The target is a thioredoxin family protein from Cyclobacterium.

Target sequence: MEIMEPLTLKKYLNENPAVLIYFFGEGCGVCQVLYPKIKKLITDEFPKIDLLKLDAGHHLKLAAQLRMLSVPGILLFMEGKEVFRSNGLVSITDIQAQIARPYGFLYGE

Starting nanobody, numbered sequentially along the chain: DVQLVESGGGLVQPGGSLRLSCAASESVFSFFLLAWYRQGPGEQRELVAVIIGRRFKIYADSVKGRFTISRDNAKNMVYLLMSNLRPEDTAVYYCNRGDSGPWGQGTQVTVSS

Folding the sequences together gives this model.
């Protein structure tokens, strides 16, 4: 039984109102620096988002299904639909701005 | 990275219960994927239970209805509550973030009358 089959992913995303997937890779220095900032951002400002940290090398089928091009990779899903993705050069400020509007829409204010 | 440490195993009679614990050795996990595996004598390691994010759980058919995986994010702990234990549940139990290593030492569960 594979731990994260594509069908398992679909069920997980449909059963959780907001999910952010953070893909990292072995030897990725940028991943190590960025992750603590993402975790703090989600914990402090977007606590209703499920944060899922995944090693891209251990989840190759999932990464391929999601067309993850490089690490660090960030995908935001809401109500089972992808609403934002990032790969490459993105600041924490840009990531915060991209999350804030759909989060506010989903959870009010 | 993060080292996971298993504990809570022991000797128990058939029908008994145990709670296994998986603790992180460094840096806080929040909203991560964690799985329990087990390896019986002369057997290959098999997936037992998975928790994904806060609430999504998957169980192997052989333990469904008897085992419960849970997590306490404040304590960086994941648990496996095993009830109605059977001799075939005898194994070393491991927790891991993926399908491959590194593996910890595990915790031995022995179900014997």
């Amino acid at each position: 039984m594979e731990i994260m089959e594509p069908l398992t992913l679909k069920k997980y995303l449909n059963e959780n109102p907001a999910v952010l997937i953070y893909f990292f890779g072995e030897g990725c220095g940028v991943c190590q620096v960025l992750y603590p900032k993402i975790k703090k951002l989600i914990t402090d400002e977007f606590p209703k988002i499920d944060l899922l940290k995944l090693d891209a090398g251990h989840h190759l089928k999932l990464a391929a299904q999601l067309r993850m091009l490089s690490v660090p990779g960030i995908l935001l899903f809401m109500e089972g639909k992808e609403v934002f993705r990032s790969n490459g050069l993105v600041s924490i400020t840009d990531i915060q701005a991209q999350i804030a509007r759909p989060y506010g829409f989903l959870y009010g204010e | 990275d993060v080292q996971l440490v298993e504990s809570g195993g022991g000797l128990v009679q058939p029908g008994g219960s145990l709670r296994l614990s998986c603790a992180a050795s460094e840096s806080v996990f929040s909203f991560f994927l964690l799985a329990w595996y087990r390896q019986g004598p002369g057997e290959q390691r098999e997936l037992v239970a998975v928790i994904i994010g806060r609430r999504f759980k998957i169980y192997a058919d052989s333990v469904k209805g008897r085992f419960t995986i849970s997590r306490d994010n404040a304590k960086n702990m994941v648990y496996l509550l095993m009830s109605n234990l059977r001799p075939e549940d005898t194994a070393v139990y491991y927790c891991n973030r993926g399908d491959s290593g590194p593996w910890g030492q595990g915790t031995q569960v022995t179900v014997s009358s």

All structures and binding changes described here come from a computer model, and none has been measured.

The first design makes S30Y+F56R, in the nanobody's CDR1 and CDR2. The starting sequence is our reference, and the model cannot place it reliably on the target, so neither old residue has known contacts. Predicted binding is reduced. The mutant's position is just as uncertain, leaving no structural explanation, and both mutations are dropped.

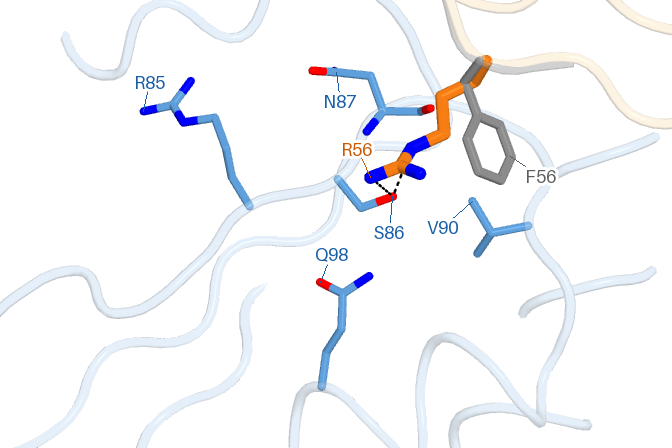
F56R near target R85, S86 and N87, with the old binder laid onto the new pose; old side chains are gray, new ones orange and target residues blue. The close-ups each come from a single predicted structure, whose polar contacts are dashed; the text follows the consensus of the predictions, so the two can differ.

F31I+L33V+S100T puts β-branched side chains at two CDR1 positions and one in CDR3, none with established partners. The combination is predicted to weaken binding. It still has no dependable placement, and the three effects cannot be separated. The reference stays.

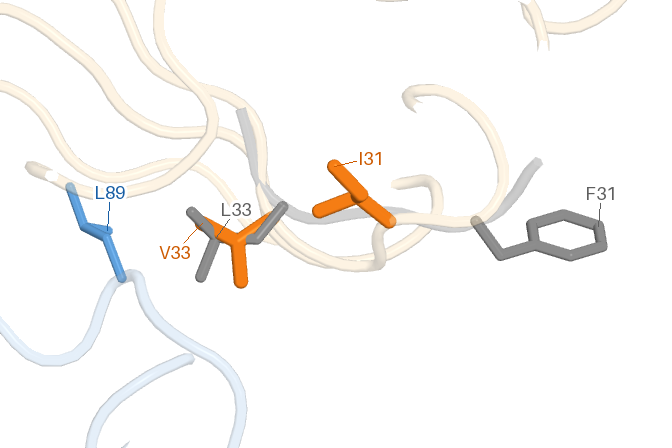
L33V and F31I near target L89, with the old binder laid onto the new pose.

F32H exchanges a CDR1 phenylalanine, whose contacts are unknown, for a smaller, more polar ring. Computed binding goes down. With the complex still unsettled, there are no contacts to say why, and the mutation is set aside.

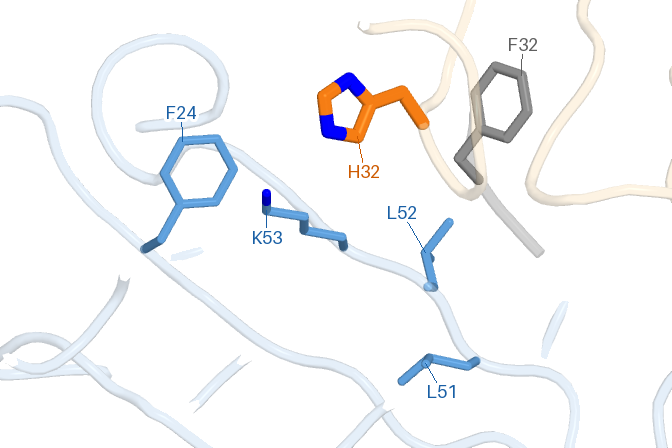
F32H with target F24, L51, L52 and K53.

Next door, F31N replaces another phenylalanine of unknown role with a small amide. The result is a predicted loss, again without a trustworthy pose. Isoleucine and asparagine have now both appeared here in weaker designs, which hints that the ring is useful. F31 stays.

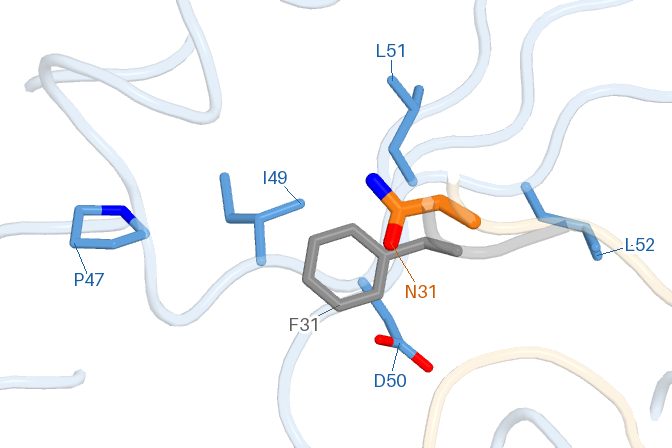
F31N with target P47, I49, D50, L51 and L52.

S30D+F32H+G98Y revisits the histidine, adding an acid in CDR1 and an aromatic ring in CDR3. None of the old residues has a defined partner. Predicted binding is improved, and this design becomes the reference.

An interface now emerges. The nanobody's D30 forms a salt bridge with K39 on a target helix. Y98 lies against target I3 and H59 and hydrogen-bonds to the backbone of M1 and I3, while H32 only grazes target K53. Since F32H alone was unfavorable, the other two mutations are the likelier contributors, perhaps by anchoring two separate loops.

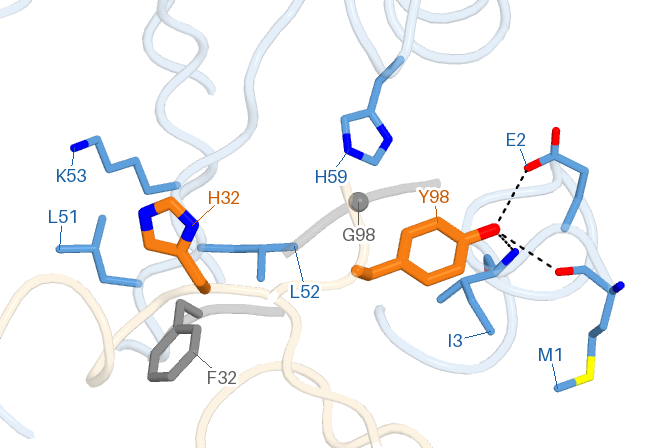
F32H and G98Y with target M1, I3, K53 and H59.

D99K reverses a charge in CDR3. The old aspartate rests against target H58 and hydrogen-bonds to it through its own backbone, but also sits close to a like charge, target D55. Computed binding goes up, and the mutation is kept.

K99 preserves both H58 interactions and adds a salt bridge with target E2. Trading repulsion for attraction in this acidic neighborhood probably outweighs the contacts lost elsewhere, between nanobody S27 and target K39 and between nanobody I58 and target M1.

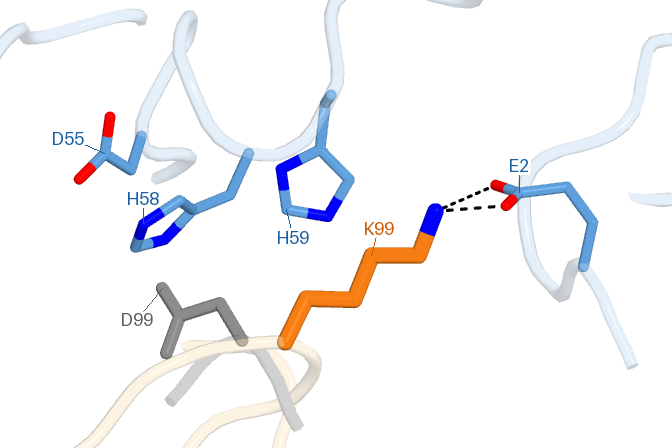
D99K with target E2, D55, H58 and H59.

Y98G returns that CDR3 position to glycine, removing a tyrosine that leans on target I3 and hydrogen-bonds to the backbone of M1 and I3. This is predicted to weaken binding, so Y98 stays.

Glycine hardly reaches target I3 and H59, and the neighboring K99 loses its salt bridge with E2. The tyrosine seems both to hold the target's N-terminal segment and to help position the rest of its loop.

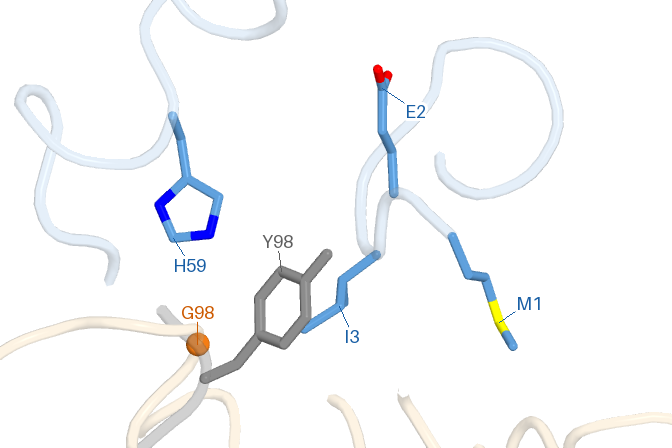
Y98G with target M1, E2, I3 and H59.

L33P alters a CDR1 leucine that nestles against target M4, L52 and L54. The predicted gain is large, and the design takes over as the reference.

Proline gives up M4 but keeps both leucines, which lie on a target β-strand. Nearby, the nanobody's D30 gains a salt bridge with target K53, though it loses some packing against K39, and F31 now meets target T43. Proline restricts the backbone, so it may hold CDR1 in a shape that suits this strand while still offering a nonpolar surface.

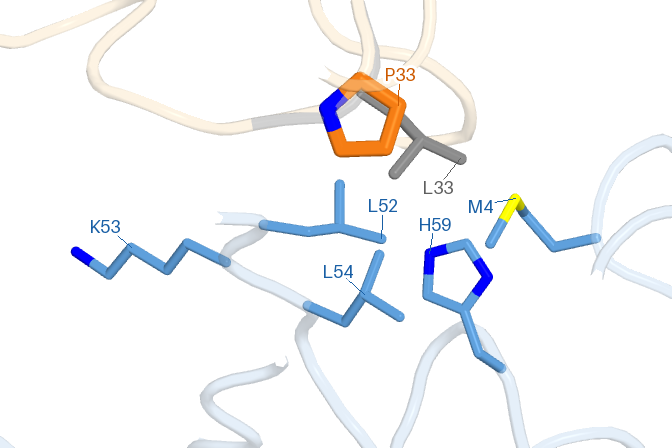
L33P with target M4, L52, K53, L54 and H59.

Y98N tries a small polar side chain in place of the tyrosine, which now touches target I3, M4 and H59 and retains its hydrogen bonds to the M1 and I3 backbone. Predicted binding is reduced, and the reference stands.

N98 only brushes target I3 and H58, and K99 loses its hydrogen bond to the H58 backbone. Asparagine can form hydrogen bonds but, like glycine, probably lacks the reach and broad face needed here.

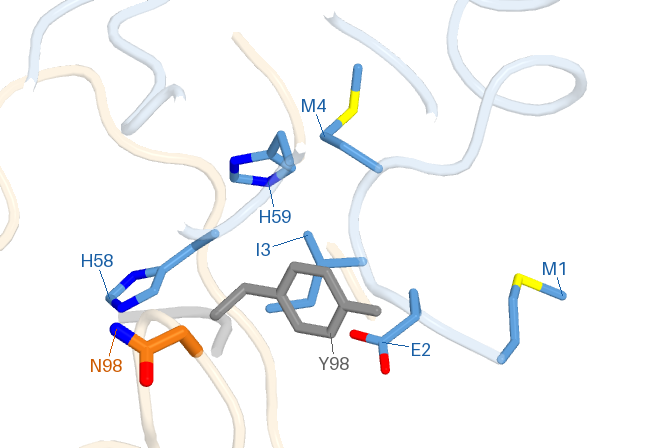
Y98N with target M1, I3, M4, H58 and H59.

V28Y+H32F changes two CDR1 residues. V28 has no lasting contact with the target, while H32 sits against target F24 and K53. Together the mutations are predicted to strengthen binding, and both pass into the new reference.

Y28 also makes no consistent contact, and F32 has the same partners as the histidine. Two contacts with target M1 disappear, including the hydrogen bond from Y98, so the contacts do not explain the gain. Phenylalanine may better suit an aromatic neighbor and a lysine's hydrocarbon stem, in keeping with the earlier F32H result, but Y28 could contribute too.

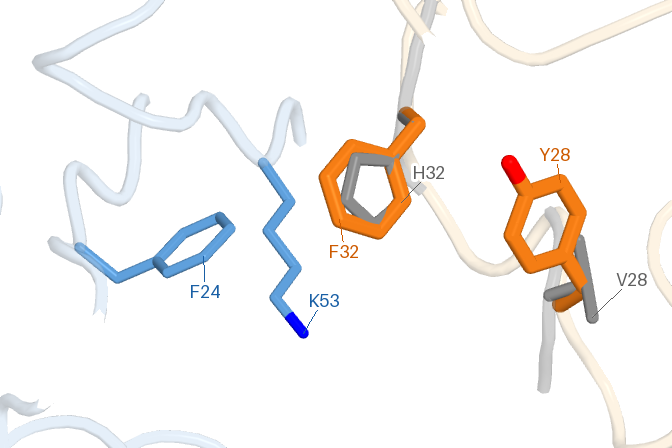
H32F and V28Y with target F24 and K53.

D30Y+Y98H+K99L changes three residues that make polar contacts. D30 forms salt bridges with target K39 and K53, and touches and hydrogen-bonds to Y35. Y98 contacts target I3 and H59 and bonds to the I3 backbone, while K99 pairs with E2 and bonds to the H58 backbone. Computed binding drops sharply, and the design is discarded.

Y30 merely skims target T43, H98 finds no stable partner, and L99 rests on E2 and I3 with no charge to offer. Losing these salt bridges and hydrogen bonds together is the likely cause, though each mutation's share is unknown.

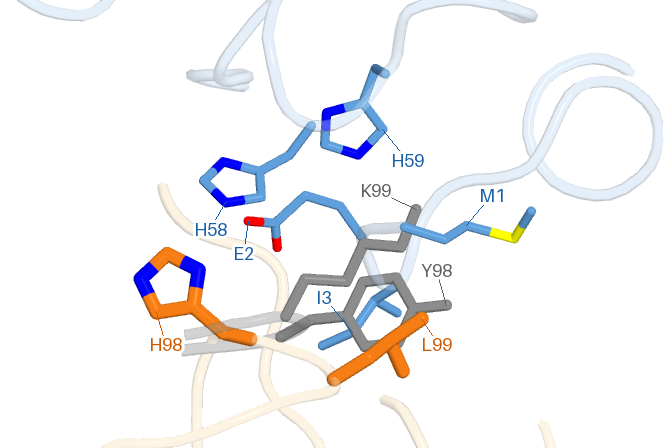
Y98H and K99L with target E2, I3, H58 and H59.

D30Q+I52T+K99T neutralizes the same two charges, the partners of target K39, K53 and E2. It also shrinks I52 in CDR2, which fits against target M4, Y12 and L52. Predicted binding is greatly reduced, leaving the reference as it was.

The model can no longer settle on a placement. Glutamine and threonine cannot form salt bridges, and threonine offers a greasy patch less than isoleucine does, so any of the three could be responsible.

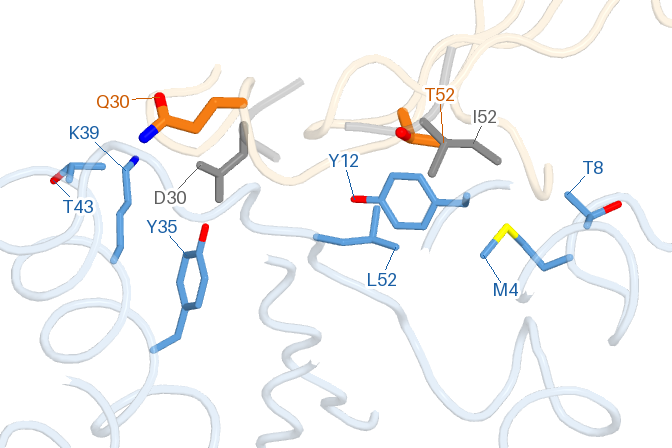
I52T and D30Q with target M4, Y12, Y35, K39 and L52, the variant laid onto the earlier design's pose.

P33S+G53R+F56E spans CDR1 and CDR2. P33 covers target L52 and L54, G53 lightly touches target Y12, D50 and L52, and F56 lies along K11, Y12 and E15 on a target helix. The outcome is a large predicted loss, and none of these mutations is kept.

With no reliable pose, the reasons are conjecture. Serine gives up proline's rigidity, arginine may not fit where glycine did, and glutamate puts a negative charge near target E15.

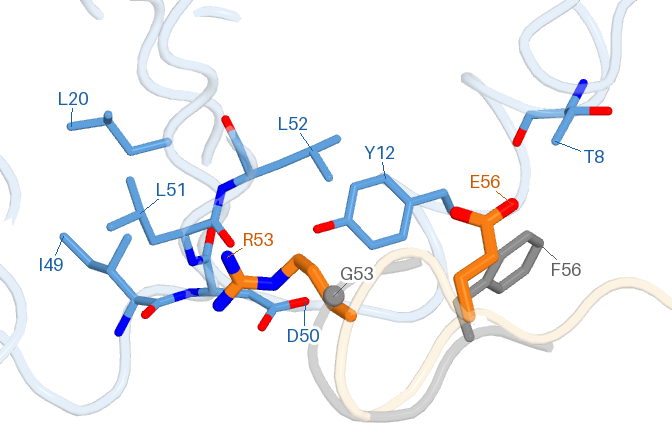
G53R and F56E with target Y12, D50, L51 and L52, the variant laid onto the earlier design's pose.

G53S changes only that CDR2 glycine, adding a small side chain beside target Y12, D50 and L52. It is predicted to weaken binding greatly, so the glycine remains.

S53 makes a hydrogen bond to target D50, and CDR3 picks up contacts with M1 and H58. However, the adjacent nanobody residue R54 loses its hydrogen bond to the target's P47 backbone, along with its backbone hydrogen bond to D50 and its packing there. Glycine probably allows a close approach or a backbone shape that R54 depends on. A new hydrogen bond can cost more than it brings.

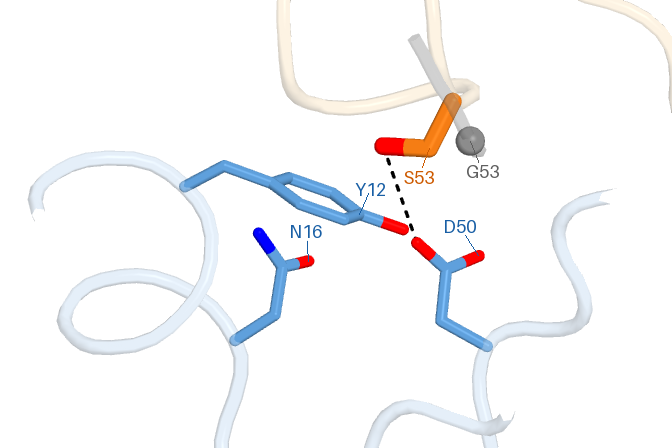
G53S with target Y12, N16 and D50.

F31L+I58Y+Y98N reaches across all three binding loops. F31 sits among target K39, T43 and L51 and makes a backbone-to-backbone hydrogen bond with K53. The nanobody's I58 and Y98 both touch target I3, with Y98 also bonding to its backbone and meeting H59. Computed binding goes down steeply, and the reference is retained.

The placement becomes uncertain again. Y98N was already unfavorable alone and probably contributes, but the effects of the other two mutations cannot be singled out.

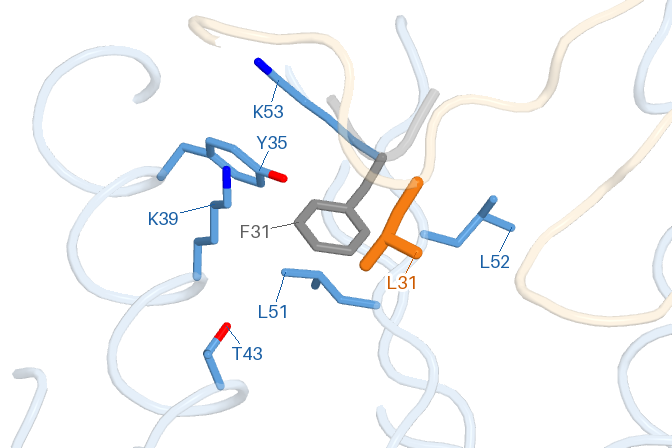
F31L with target K39, T43, L51 and K53.

D30P+I52Y+R54Q removes the acid that engages target Y35, K39 and K53, and enlarges the isoleucine facing target M4, Y12 and L52. It also replaces R54, which bonds to the target's P47 backbone and holds D50 through a salt bridge, packing and a backbone hydrogen bond. Predicted binding is much reduced, and the design is not carried forward.

Y52 spreads over target I3, M4, L52, L54 and H59, hydrogen-bonding to the histidine. But P30 has no persistent contact, and Q54 keeps only the packing and backbone bond with D50. K99 also loses its pairing with E2. The tyrosine's wider footprint apparently cannot make up for the missing salt bridges.

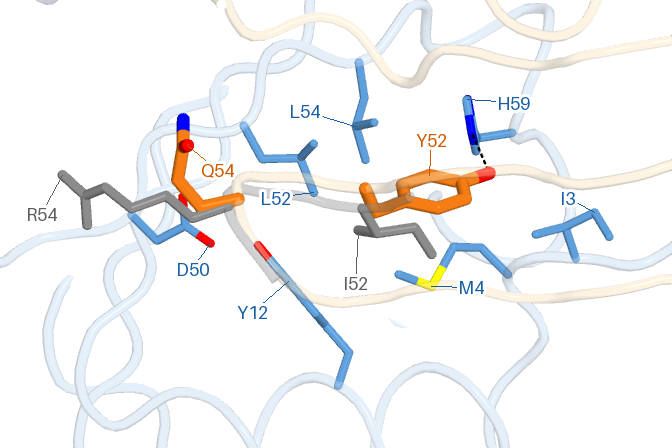
I52Y and R54Q with target M4, Y12, D50, L52 and H59.

The best design overall is the reference reached with V28Y+H32F. It differs from the start by V28Y+S30D+L33P+G98Y+D99K, with F32 restored. Its predicted binding is greatly improved over the start, and its interface is modelled with confidence.

Final sequence: DVQLVESGGGLVQPGGSLRLSCAASESYFDFFPLAWYRQGPGEQRELVAVIIGRRFKIYADSVKGRFTISRDNAKNMVYLLMSNLRPEDTAVYYCNRYKSGPWGQGTQVTVSS

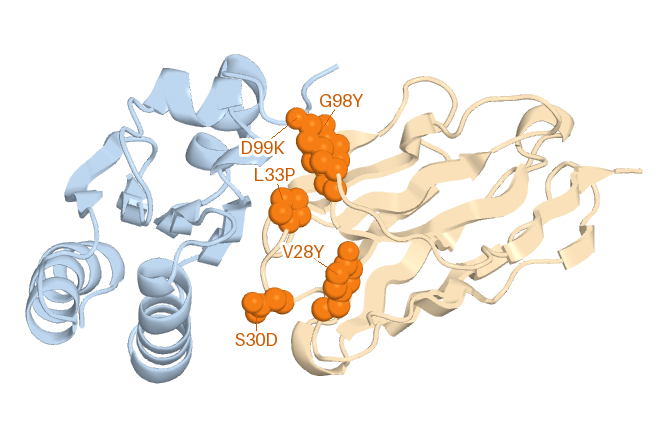
The whole final complex, with the target pale blue, the nanobody pale orange and side chains that differ from the start as orange spheres.

The predictions favor a nanobody that covers the target's D50 to L54 strand with nonpolar side chains and matches the charges around it. In CDR1, that means an acid at 30 for target K39 and K53, phenylalanines at 31 and 32 near target L51 and F24, and proline at 33 over target L52 and L54. In CDR2, the favored design has isoleucines at 52 and 58 for target M4 and I3, glycine at 53, arginine at 54 for target D50, and phenylalanine at 56 against the helix bearing Y12. In CDR3, tyrosine at 98 and lysine at 99 hold the target's N-terminal I3 and E2.

Single mutations give the clearest support to P33, G53, Y98 and K99, while most other preferences rest on combined changes or modelled contacts. The predictions argue against even a small side chain at 53, a small residue at 98, an acid at 99, and giving up salt bridges in exchange for more packing.